Mutating a nanobody against an Anaerotignum head-tail connector protein

The starting design is a nanobody modelled against a helical face of the head-tail connector protein from Anaerotignum, which it meets with its CDR2 and CDR3 loops. Every structure here, and every gain, loss or tie, is a computational estimate rather than a measurement.

Target sequence: MKISDLTIEEVKLFCRAEGEAEEDILFAAIMDAGKQFIQSQTGMSEEEIDTKADLTLAFLMLAADMYENRTYTILTSGKTPNINPAASAIINQYCRIIL

Starting nanobody: QVQLVESGGGSVQAGGSLRLSCAASGTTSSIRMLGWFRQAPGKEREGVAALFTFSRIPYYADSVKGRFTVSLDNAKNTVYLQMNSLKPEDTALYYCAASRSYVLDWEDPRLWDYWGQGTQVTVSA

Predicted complex (target, then binder):
């Protein structure tokens, strides 16, 4: 499953927030921050990221962390989210060190 | 600093369509949300549409849902508002807005960082 194919409802299901309609915009922000973070850390395009199924898992783990922290990192401009060590390990496999 | 310049406003008959454009310049890589607001004479500025810049997930006010579409062209740093099935009550000065933070209460104009000068939309019966 690709990150670009995930719906808000699927991410909510992973985060055990299914049926929380009032939190839809929070999950939209979480998904936006997660996509931006993975692109920034790996240097990969959205299309390249979608070819890597383990980055989809890292994205979902990152989303769960941001949800549990009630989005303090998302609400503060310019801050990177806190990183689950397992998600960080997956993302770091794809980091581009040049430039 | 971010500068926003709207264009595409004008006069149209009810049922018609217009597309508004908002060109963003300056330090645009820090922008997390883009949005459209409107203000009719004698009324408070109200949120119309908002868009998350990386996920492209849109939100709409109930009064425009199904008629308006917000979109982003990253290559041109330009956000668009496609307005279809226009009604006289859509007559207003339309503003583009941007934020470096995620504005979860997106309809609140006080929470947005940057604003354009506005473009007039007039819909005649």
């Amino acid at each position: 499953m690709k990150i670009s194919d995930l719906t808000i409802e699927e991410v909510k299901l992973f985060c055990r927030a299914e049926g929380e309609a009032e939190e839809d915009i929070l999950f939209a922000a979480i998904m936006d921050a997660g996509k931006q973070f993975i692109q920034s850390q790996t240097g990969m395009s959205e299309e390249e990221i979608d070819t890597k199924a383990d980055l989809t898992l890292a994205f979902l783990m990152l989303a769960a962390d941001m949800y549990e922290n009630r989005t303090y990192t998302i609400l503060t401009s310019g801050k990177t989210p806190n990183i689950n060590p397992a998600a960080s390990a997956i993302i770091n496999q794809y980091c581009r060190i040049i430039l | 600093q971010v500068q926003l310049v709207e264009s595409g406003g004008g006069s149209v008959q009810a049922g018609g369509s217009l597309r508004l454009s908002c060109a963003a310049s300056g330090t645009t890589s820090s922008i997390r949300m883009l949005g459209w607001f409107r203000q009719a004479p004698g009324k408070e500025r109200e949120g119309v549409a908002a868009l998350f810049t990386f996920s492209r997930i849109p939100y709409y006010a109930d009064s425009v849902k199904g008629r308006f579409t917000v979109s982003l062209d990253n290559a041109k740093n330009t956000v668009y508002l496609q307005m279809n099935s226009l009604k006289p009550e859509d007559t207003a000065l339309y503003y583009c807005a941007a934020s470096r933070s995620y504005v979860l209460d997106w309809e609140d104009p006080r929470l947005w960082d940057y604003w354009g000068q506005g473009t007039q939309v007039t819909v005649s019966a």

Numbering runs sequentially along each chain, without an antibody scheme. In the nanobody's CDR2, F52 lies across target I25, A28, A29 and D32. F54 touches target D32 and Q36, and both it and S55 hydrogen-bond to that aspartate. I57 meets target I8 and A28, while Y59 covers target I25 and A28. In CDR3, Y102 lies along target A29, D32 and A33, hydrogen-bonding to D32 and the A33 backbone. L104 rests against target I25 and L26, and W106 against I25.

All mutations are in the nanobody. Each mutant is built from and compared with the baseline, the best design so far.

1. Is F52W+T53Y, in CDR2, predicted to improve on the baseline? No, it is a step backward. F52 fits against the target's I25, A28, A29 and D32, while T53 only grazes D32. The mutant cannot be placed reliably, so its contacts are unknown. Larger rings may crowd the helix, but either mutation could be responsible.

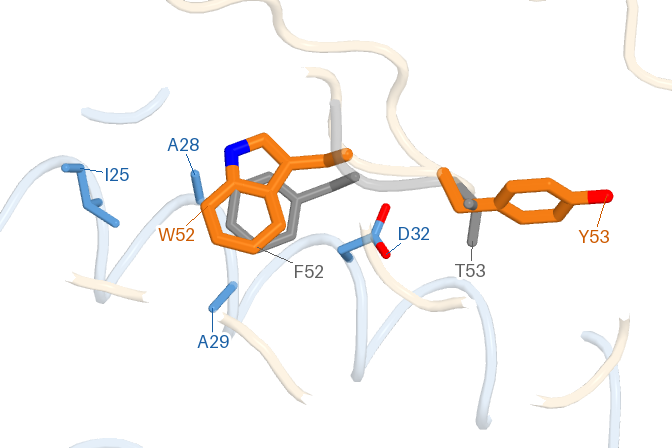
F52W+T53Y near target I25, A28, A29 and D32, with old side chains in gray, new ones in orange and target residues in blue. Throughout, dashed lines are the polar contacts of just the one model drawn; the text goes by what most predictions agree on, which may be fewer bonds.

2. Does Y102Q+L104K, in CDR3, bind better or worse? Much worse, by prediction, with no dependable pose. Glutamine removes the ring lying along target A29 and A33, and lysine puts a charge where leucine meets target I25 and L26. Both plausibly suit this nonpolar surface poorly.

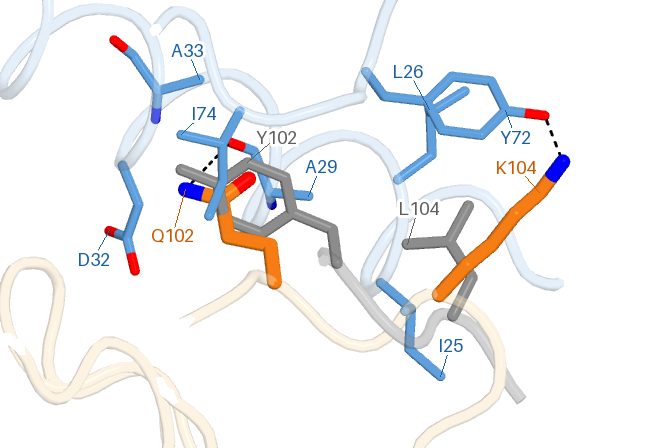
Y102Q+L104K near target I25, L26, A29, D32 and A33.

3. How does F52I+Y102K alter recognition of the target? Predicted recognition worsens sharply, and no clear binding mode emerges. A lysine might seem a natural partner for target D32, but this mutant gives up the rings flanking target A29 and the tyrosine's hydrogen bonding.

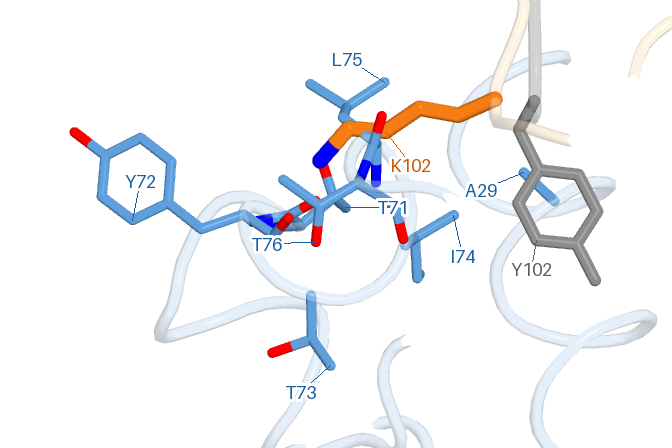
Y102K laid onto the baseline pose, near target A29, Y72 and T76.

4. Would S55L+L104Y be expected to beat the baseline? No, it falls far behind, and its placement is uncertain. Leucine lacks the hydroxyl that S55 offers target D32, and tyrosine may be too large for the spot beside target I25 and L26.

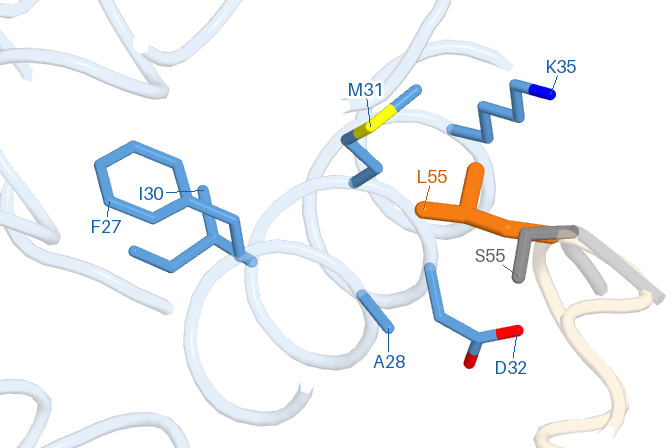
S55L laid onto the baseline pose, near target A28, M31, D32 and K35.

5. Should we expect tighter or weaker binding from Y59W+Y102N? Neither; the prediction is about the same. W59 keeps target I25 and A28 and adds D24. N102 loses target A33 but still hydrogen-bonds to D32, and now to the A29 backbone. Elsewhere, nanobody R32 forms a salt bridge with target D32, F54 reaches target Q39 and I57 reaches target M31, while S55 loses its side-chain bond to D32. Gains and losses may cancel, and the baseline stays.

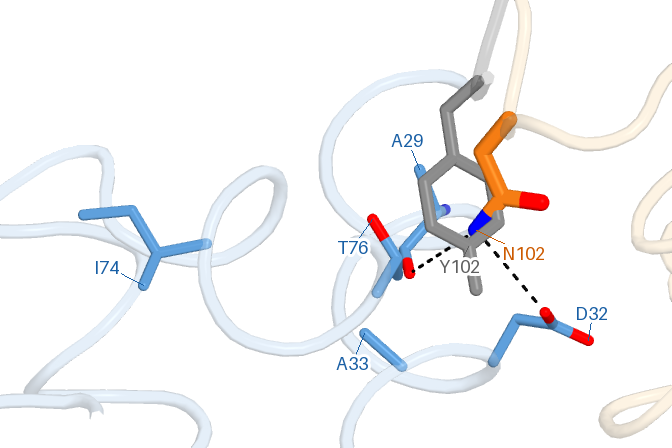
Y102N near target A29, D32 and A33.

6. What does R32H+F54L do to recognition? It worsens in the prediction. R32, in CDR1, only brushes target D32 and Q36, whereas F54 sits firmly against them. Leucine may cover that surface less well than a ring, though without a trustworthy pose this is a guess.

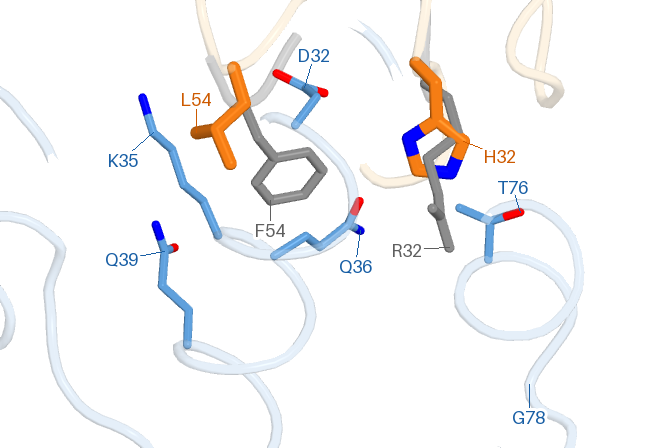
R32H+F54L near target D32, K35, Q36 and Q39.

7. Is S29D+F54Y a predicted improvement? Yes. Position 29, in CDR1, has no lasting contact with the target before or after. Y54 keeps the backbone hydrogen bond to target D32 and the contact with Q36, and extends to Q39. A hydroxyl-tipped ring plausibly suits these polar glutamines, although D29 could contribute indirectly. Both mutations enter the baseline.

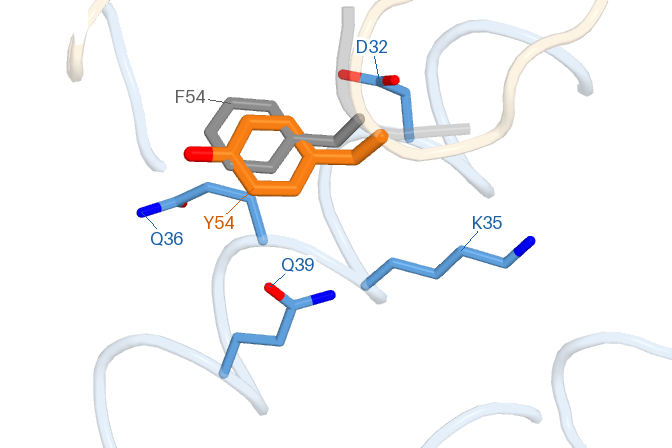
F54Y near target D32, K35, Q36 and Q39.

8. Does P58A+Y59V+R100E+S101K bind better or worse? Better; predicted binding improves. In CDR2, V59 touches only target I25, giving up the tyrosine's contact with A28 and the hydrogen bonding it shows in this baseline to the D24 and I25 backbone. A58 has no persistent contact, nor do E100 and K101 in CDR3, though S101 skims target T76. Meanwhile nanobody R32 gains target T76, and Y102 gains target Y72 and T76. The loops may settle differently, but the contacts single out no mutation. All four are carried forward.

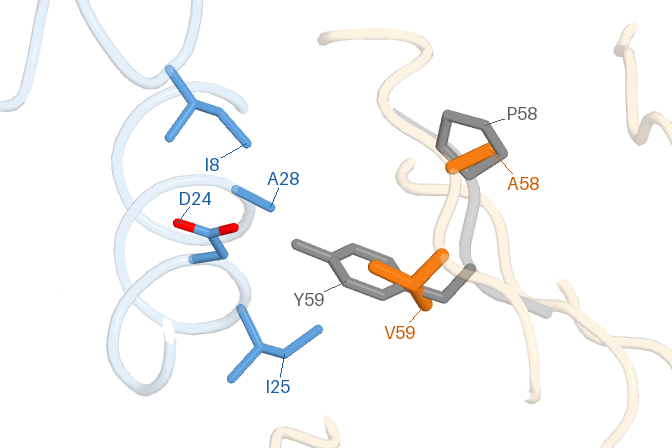
P58A+Y59V near target I8, D24, I25 and A28.

9. How does V59N+Y102D change recognition? Modelled recognition declines. N59 hardly reaches target I25. D102 loses the tyrosine's hydrogen bonding and its spread over target A29, A33, Y72 and T76, and it sets a negative charge beside target D32. Nanobody R32 gains a salt bridge to that aspartate, but S55 loses its side-chain bond there. Repulsion and lost packing are both likely costs.

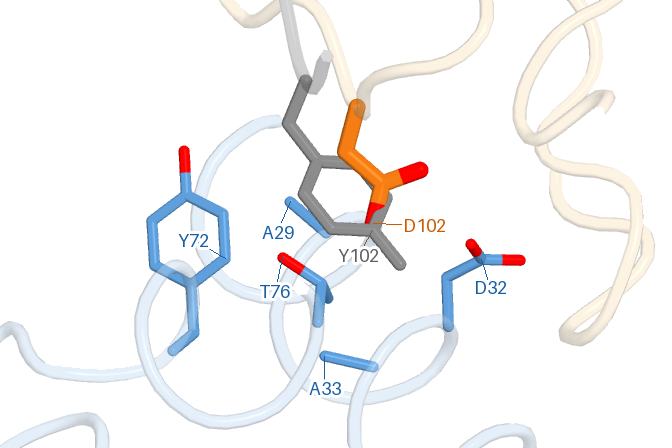
Y102D near target A29, D32, A33, Y72 and T76.

10. Is F52H+S55T+I57F+Y102Q predicted to be an advance? No, it is a large step backward, with no convincing pose. Histidine makes position 52 more polar, threonine adds a methyl beside target M31 and D32, phenylalanine adds bulk at target I8 and A28, and glutamine replaces the ring at 102. With so much altered, the loss cannot be assigned.

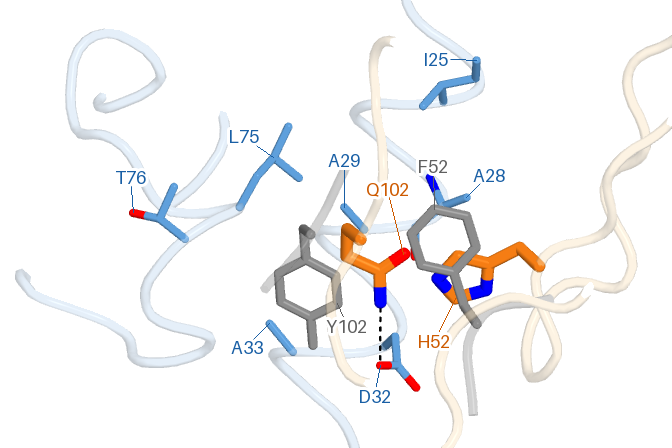
F52H+Y102Q near target I25, A28, A29, D32 and A33.

11. Will R32M+F52L bind more or less tightly? Far less, the prediction says, and the complex is poorly defined. Methionine removes the charged group of a residue touching target Q36 and T76. Leucine keeps position 52 nonpolar, but may not reproduce phenylalanine's flat fit over target A28 and A29.

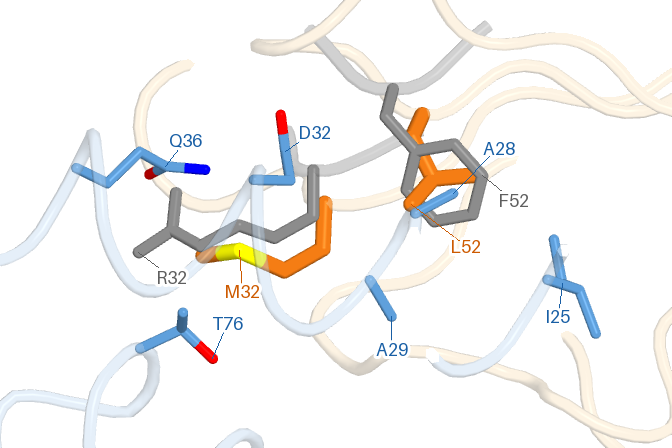
R32M+F52L near target I25, A28, A29, D32, Q36 and T76.

12. What happens to recognition with R32Y+Y102W? It is predicted to worsen. Y32 keeps target Q36 and trades T76 for G78. W102 still covers target A29, D32 and A33 and hydrogen-bonds to D32, but exchanges Y72 and T76 for L75 and G78 and loses the bond to the A33 backbone. A larger ring may be a poor substitute for a well-placed hydroxyl, though losing the arginine could also matter.

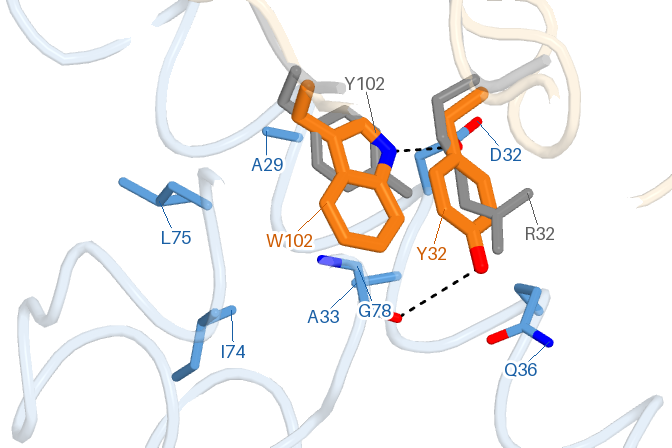
R32Y+Y102W near target A29, D32, A33, Q36, L75 and G78.

13. Does T53V+S55T come out ahead of the baseline? Yes, it is a predicted improvement. V53 only grazes target D32, losing the backbone hydrogen bond T53 makes in this baseline. T55 preserves serine's bonding to target D32 and its contact with M31, and adds K35, so the extra methyl may fill space without sacrificing the hydroxyl. Nanobody L104 picks up target Y72 as Y102 releases it, R32 leaves target T76, and R56 comes near the like-charged target K35. Both mutations join the baseline, their shares unresolved.

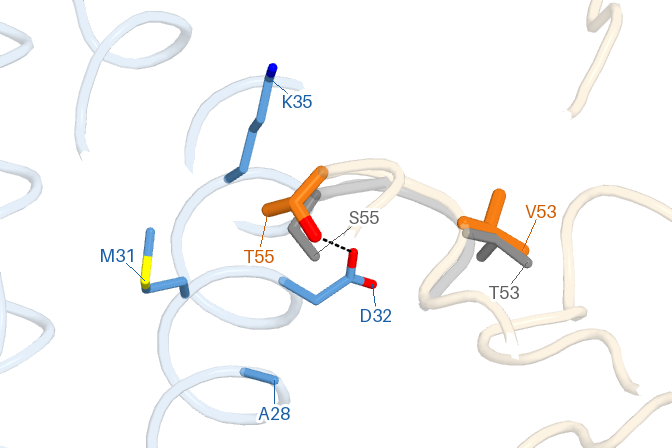
T53V+S55T near target A28, M31, D32 and K35.

14. Is binding better or worse with F52L+V53F+Y54W+Y102K? Predicted binding drops steeply, and no pose can be trusted. The mutant removes the rings at 52 and 102 and enlarges 53 and 54. All four sit by target D32, so disruption around that residue is a reasonable suspicion.

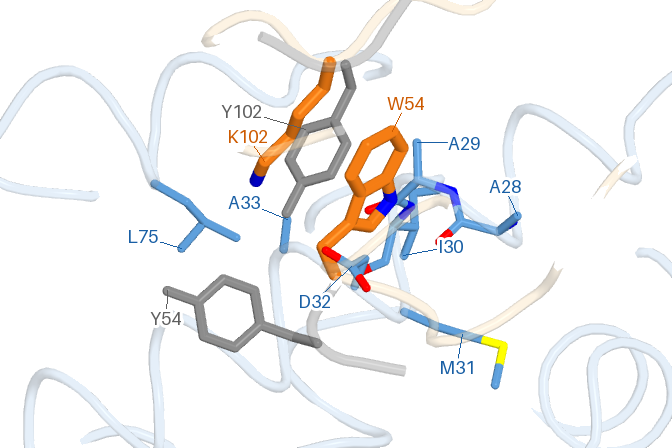
Y54W+Y102K laid onto the baseline pose, near target A29, M31, D32 and A33.

15. How does R32K+F52M+Y54F+I57V affect recognition? It becomes much worse in the model. K32 only skims target Q36 and D32, while M52 touches the same residues as phenylalanine. F54 keeps its backbone bond to target D32 but shifts its packing toward K35 and Q39. V57 and T55 both lose target M31, V59 gains target D24, and R56 moves away from target K35. These modest changes explain so large a drop only partly; conservative swaps may add up to a looser fit.

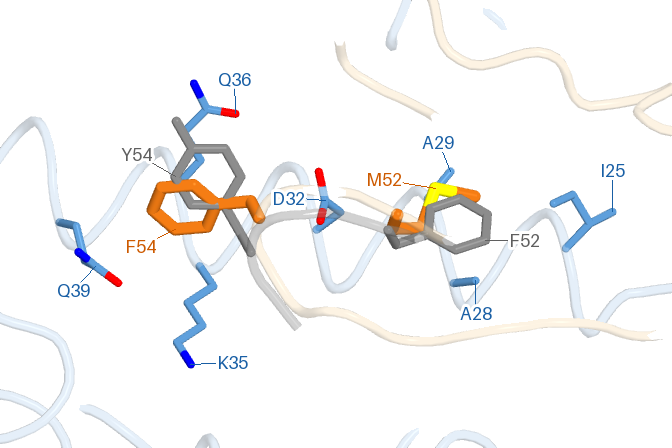
F52M+Y54F near target I25, A28, A29, D32, K35, Q36 and Q39.

16. Is F52L+Y54P expected to outdo the baseline? No, it is far worse, and its position on the target is unresolved. Besides removing the rings that meet target A28, A29 and Q36, it introduces proline, which has no backbone NH to offer target D32 and may distort CDR2.

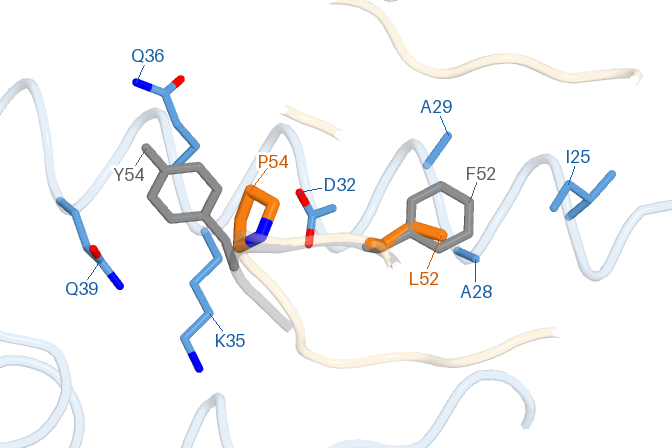
F52L+Y54P laid onto the baseline pose, near target I25, A28, A29, D32 and Q36.

17. Does F52D+L104I strengthen or weaken binding? It weakens predicted binding greatly, leaving no reliable pose. Aspartate brings a charge to the nonpolar patch at target I25, A28 and A29, next to the like-charged D32. Isoleucine reshapes the residue touching target I25, L26 and Y72. The aspartate looks the harsher change, but it is not isolated.

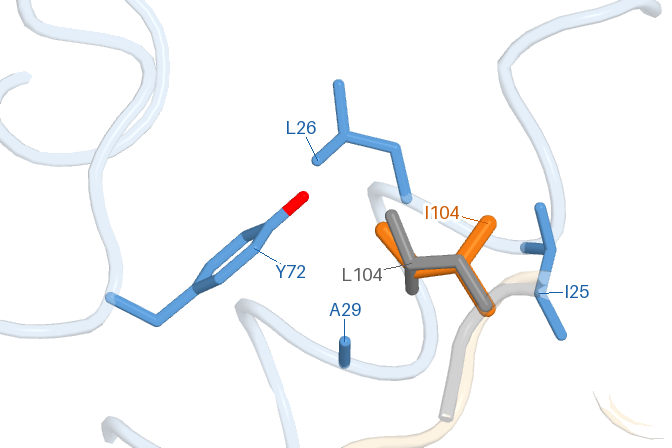
L104I laid onto the baseline pose, near target I25, L26, A29 and Y72.

18. What does V53Y+T55K mean for recognition? A large predicted loss, with no settled binding mode. Lysine could in principle pair with target D32, but it discards threonine's hydroxyl and brings a positive charge toward target K35. Tyrosine may also overfill position 53, where valine scarcely meets the target.

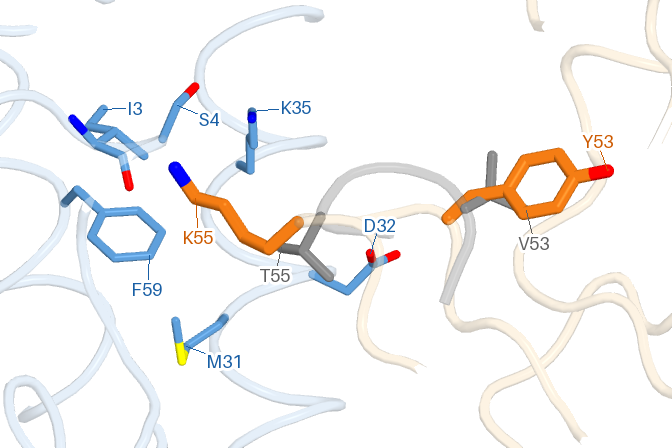
V53Y+T55K laid onto the baseline pose, near target M31, D32 and K35.

19. Is T55Y+L104I predicted to improve on the baseline? No, it is far behind and cannot be docked with assurance. Tyrosine has a hydroxyl, but probably holds it too far out to bond with target D32 as threonine does. Isoleucine's earlier branch may also fit less well against target I25, L26 and Y72.

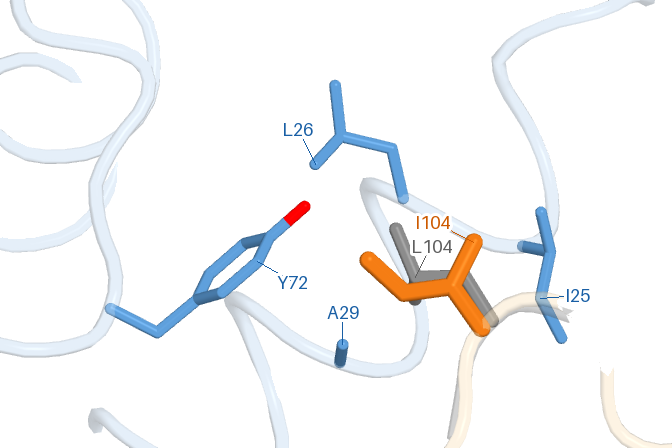
L104I laid onto the baseline pose, near target I25, L26, A29 and Y72.

The best design overall is mutant 13, carrying S29D+T53V+F54Y+S55T+P58A+Y59V+R100E+S101K. It is predicted to bind far better than the start, and its modelled interface is confident. In that model, nanobody R56 also forms a salt bridge with target E46 while remaining near target K35.

Final nanobody: QVQLVESGGGSVQAGGSLRLSCAASGTTDSIRMLGWFRQAPGKEREGVAALFVYTRIAVYADSVKGRFTVSLDNAKNTVYLQMNSLKPEDTALYYCAASEKYVLDWEDPRLWDYWGQGTQVTVSA

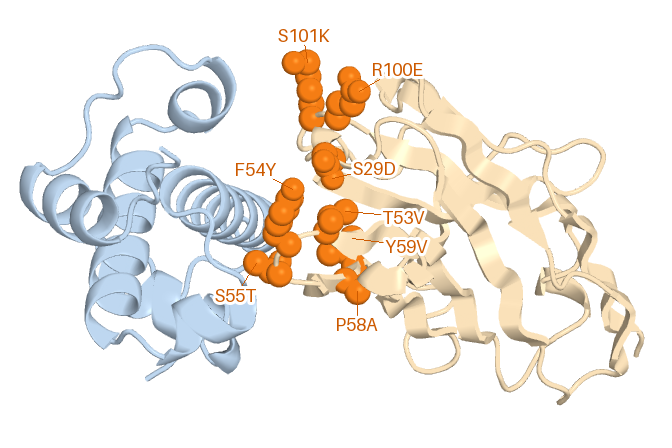
The whole final complex, with the target in pale blue, the nanobody in pale orange and side chains that differ from the start as orange spheres.

So what does this target want? Mutations always come in groups here, so the preferences at single positions are inferences. The predictions favor hydrogen bonds gathered around target D32, from the nanobody backbone at 54 and 55, a small hydroxyl side chain at 55, and tyrosine at 102. Asparagine at 102 holds level only alongside Y59W. Tyrosine is favored at 54, facing the target's glutamines, and every mutant that replaces nanobody R32, beside target Q36, falls behind.

For the target's nonpolar patch of I8, I25, L26, A28, A29 and M31, the predictions favor phenylalanine at 52, isoleucine at 57 and leucine at 104. Every mutant that replaces F52 or L104 fares worse, while position 59 accepts residues as different as valine and tryptophan. The predictions argue against bulk at 53 or 55, proline at 54, charges against the nonpolar patch, and an acid beside target D32. Nor do they reward lysine at 55 or 102, where it displaces a neutral hydrogen-bonding partner of that aspartate.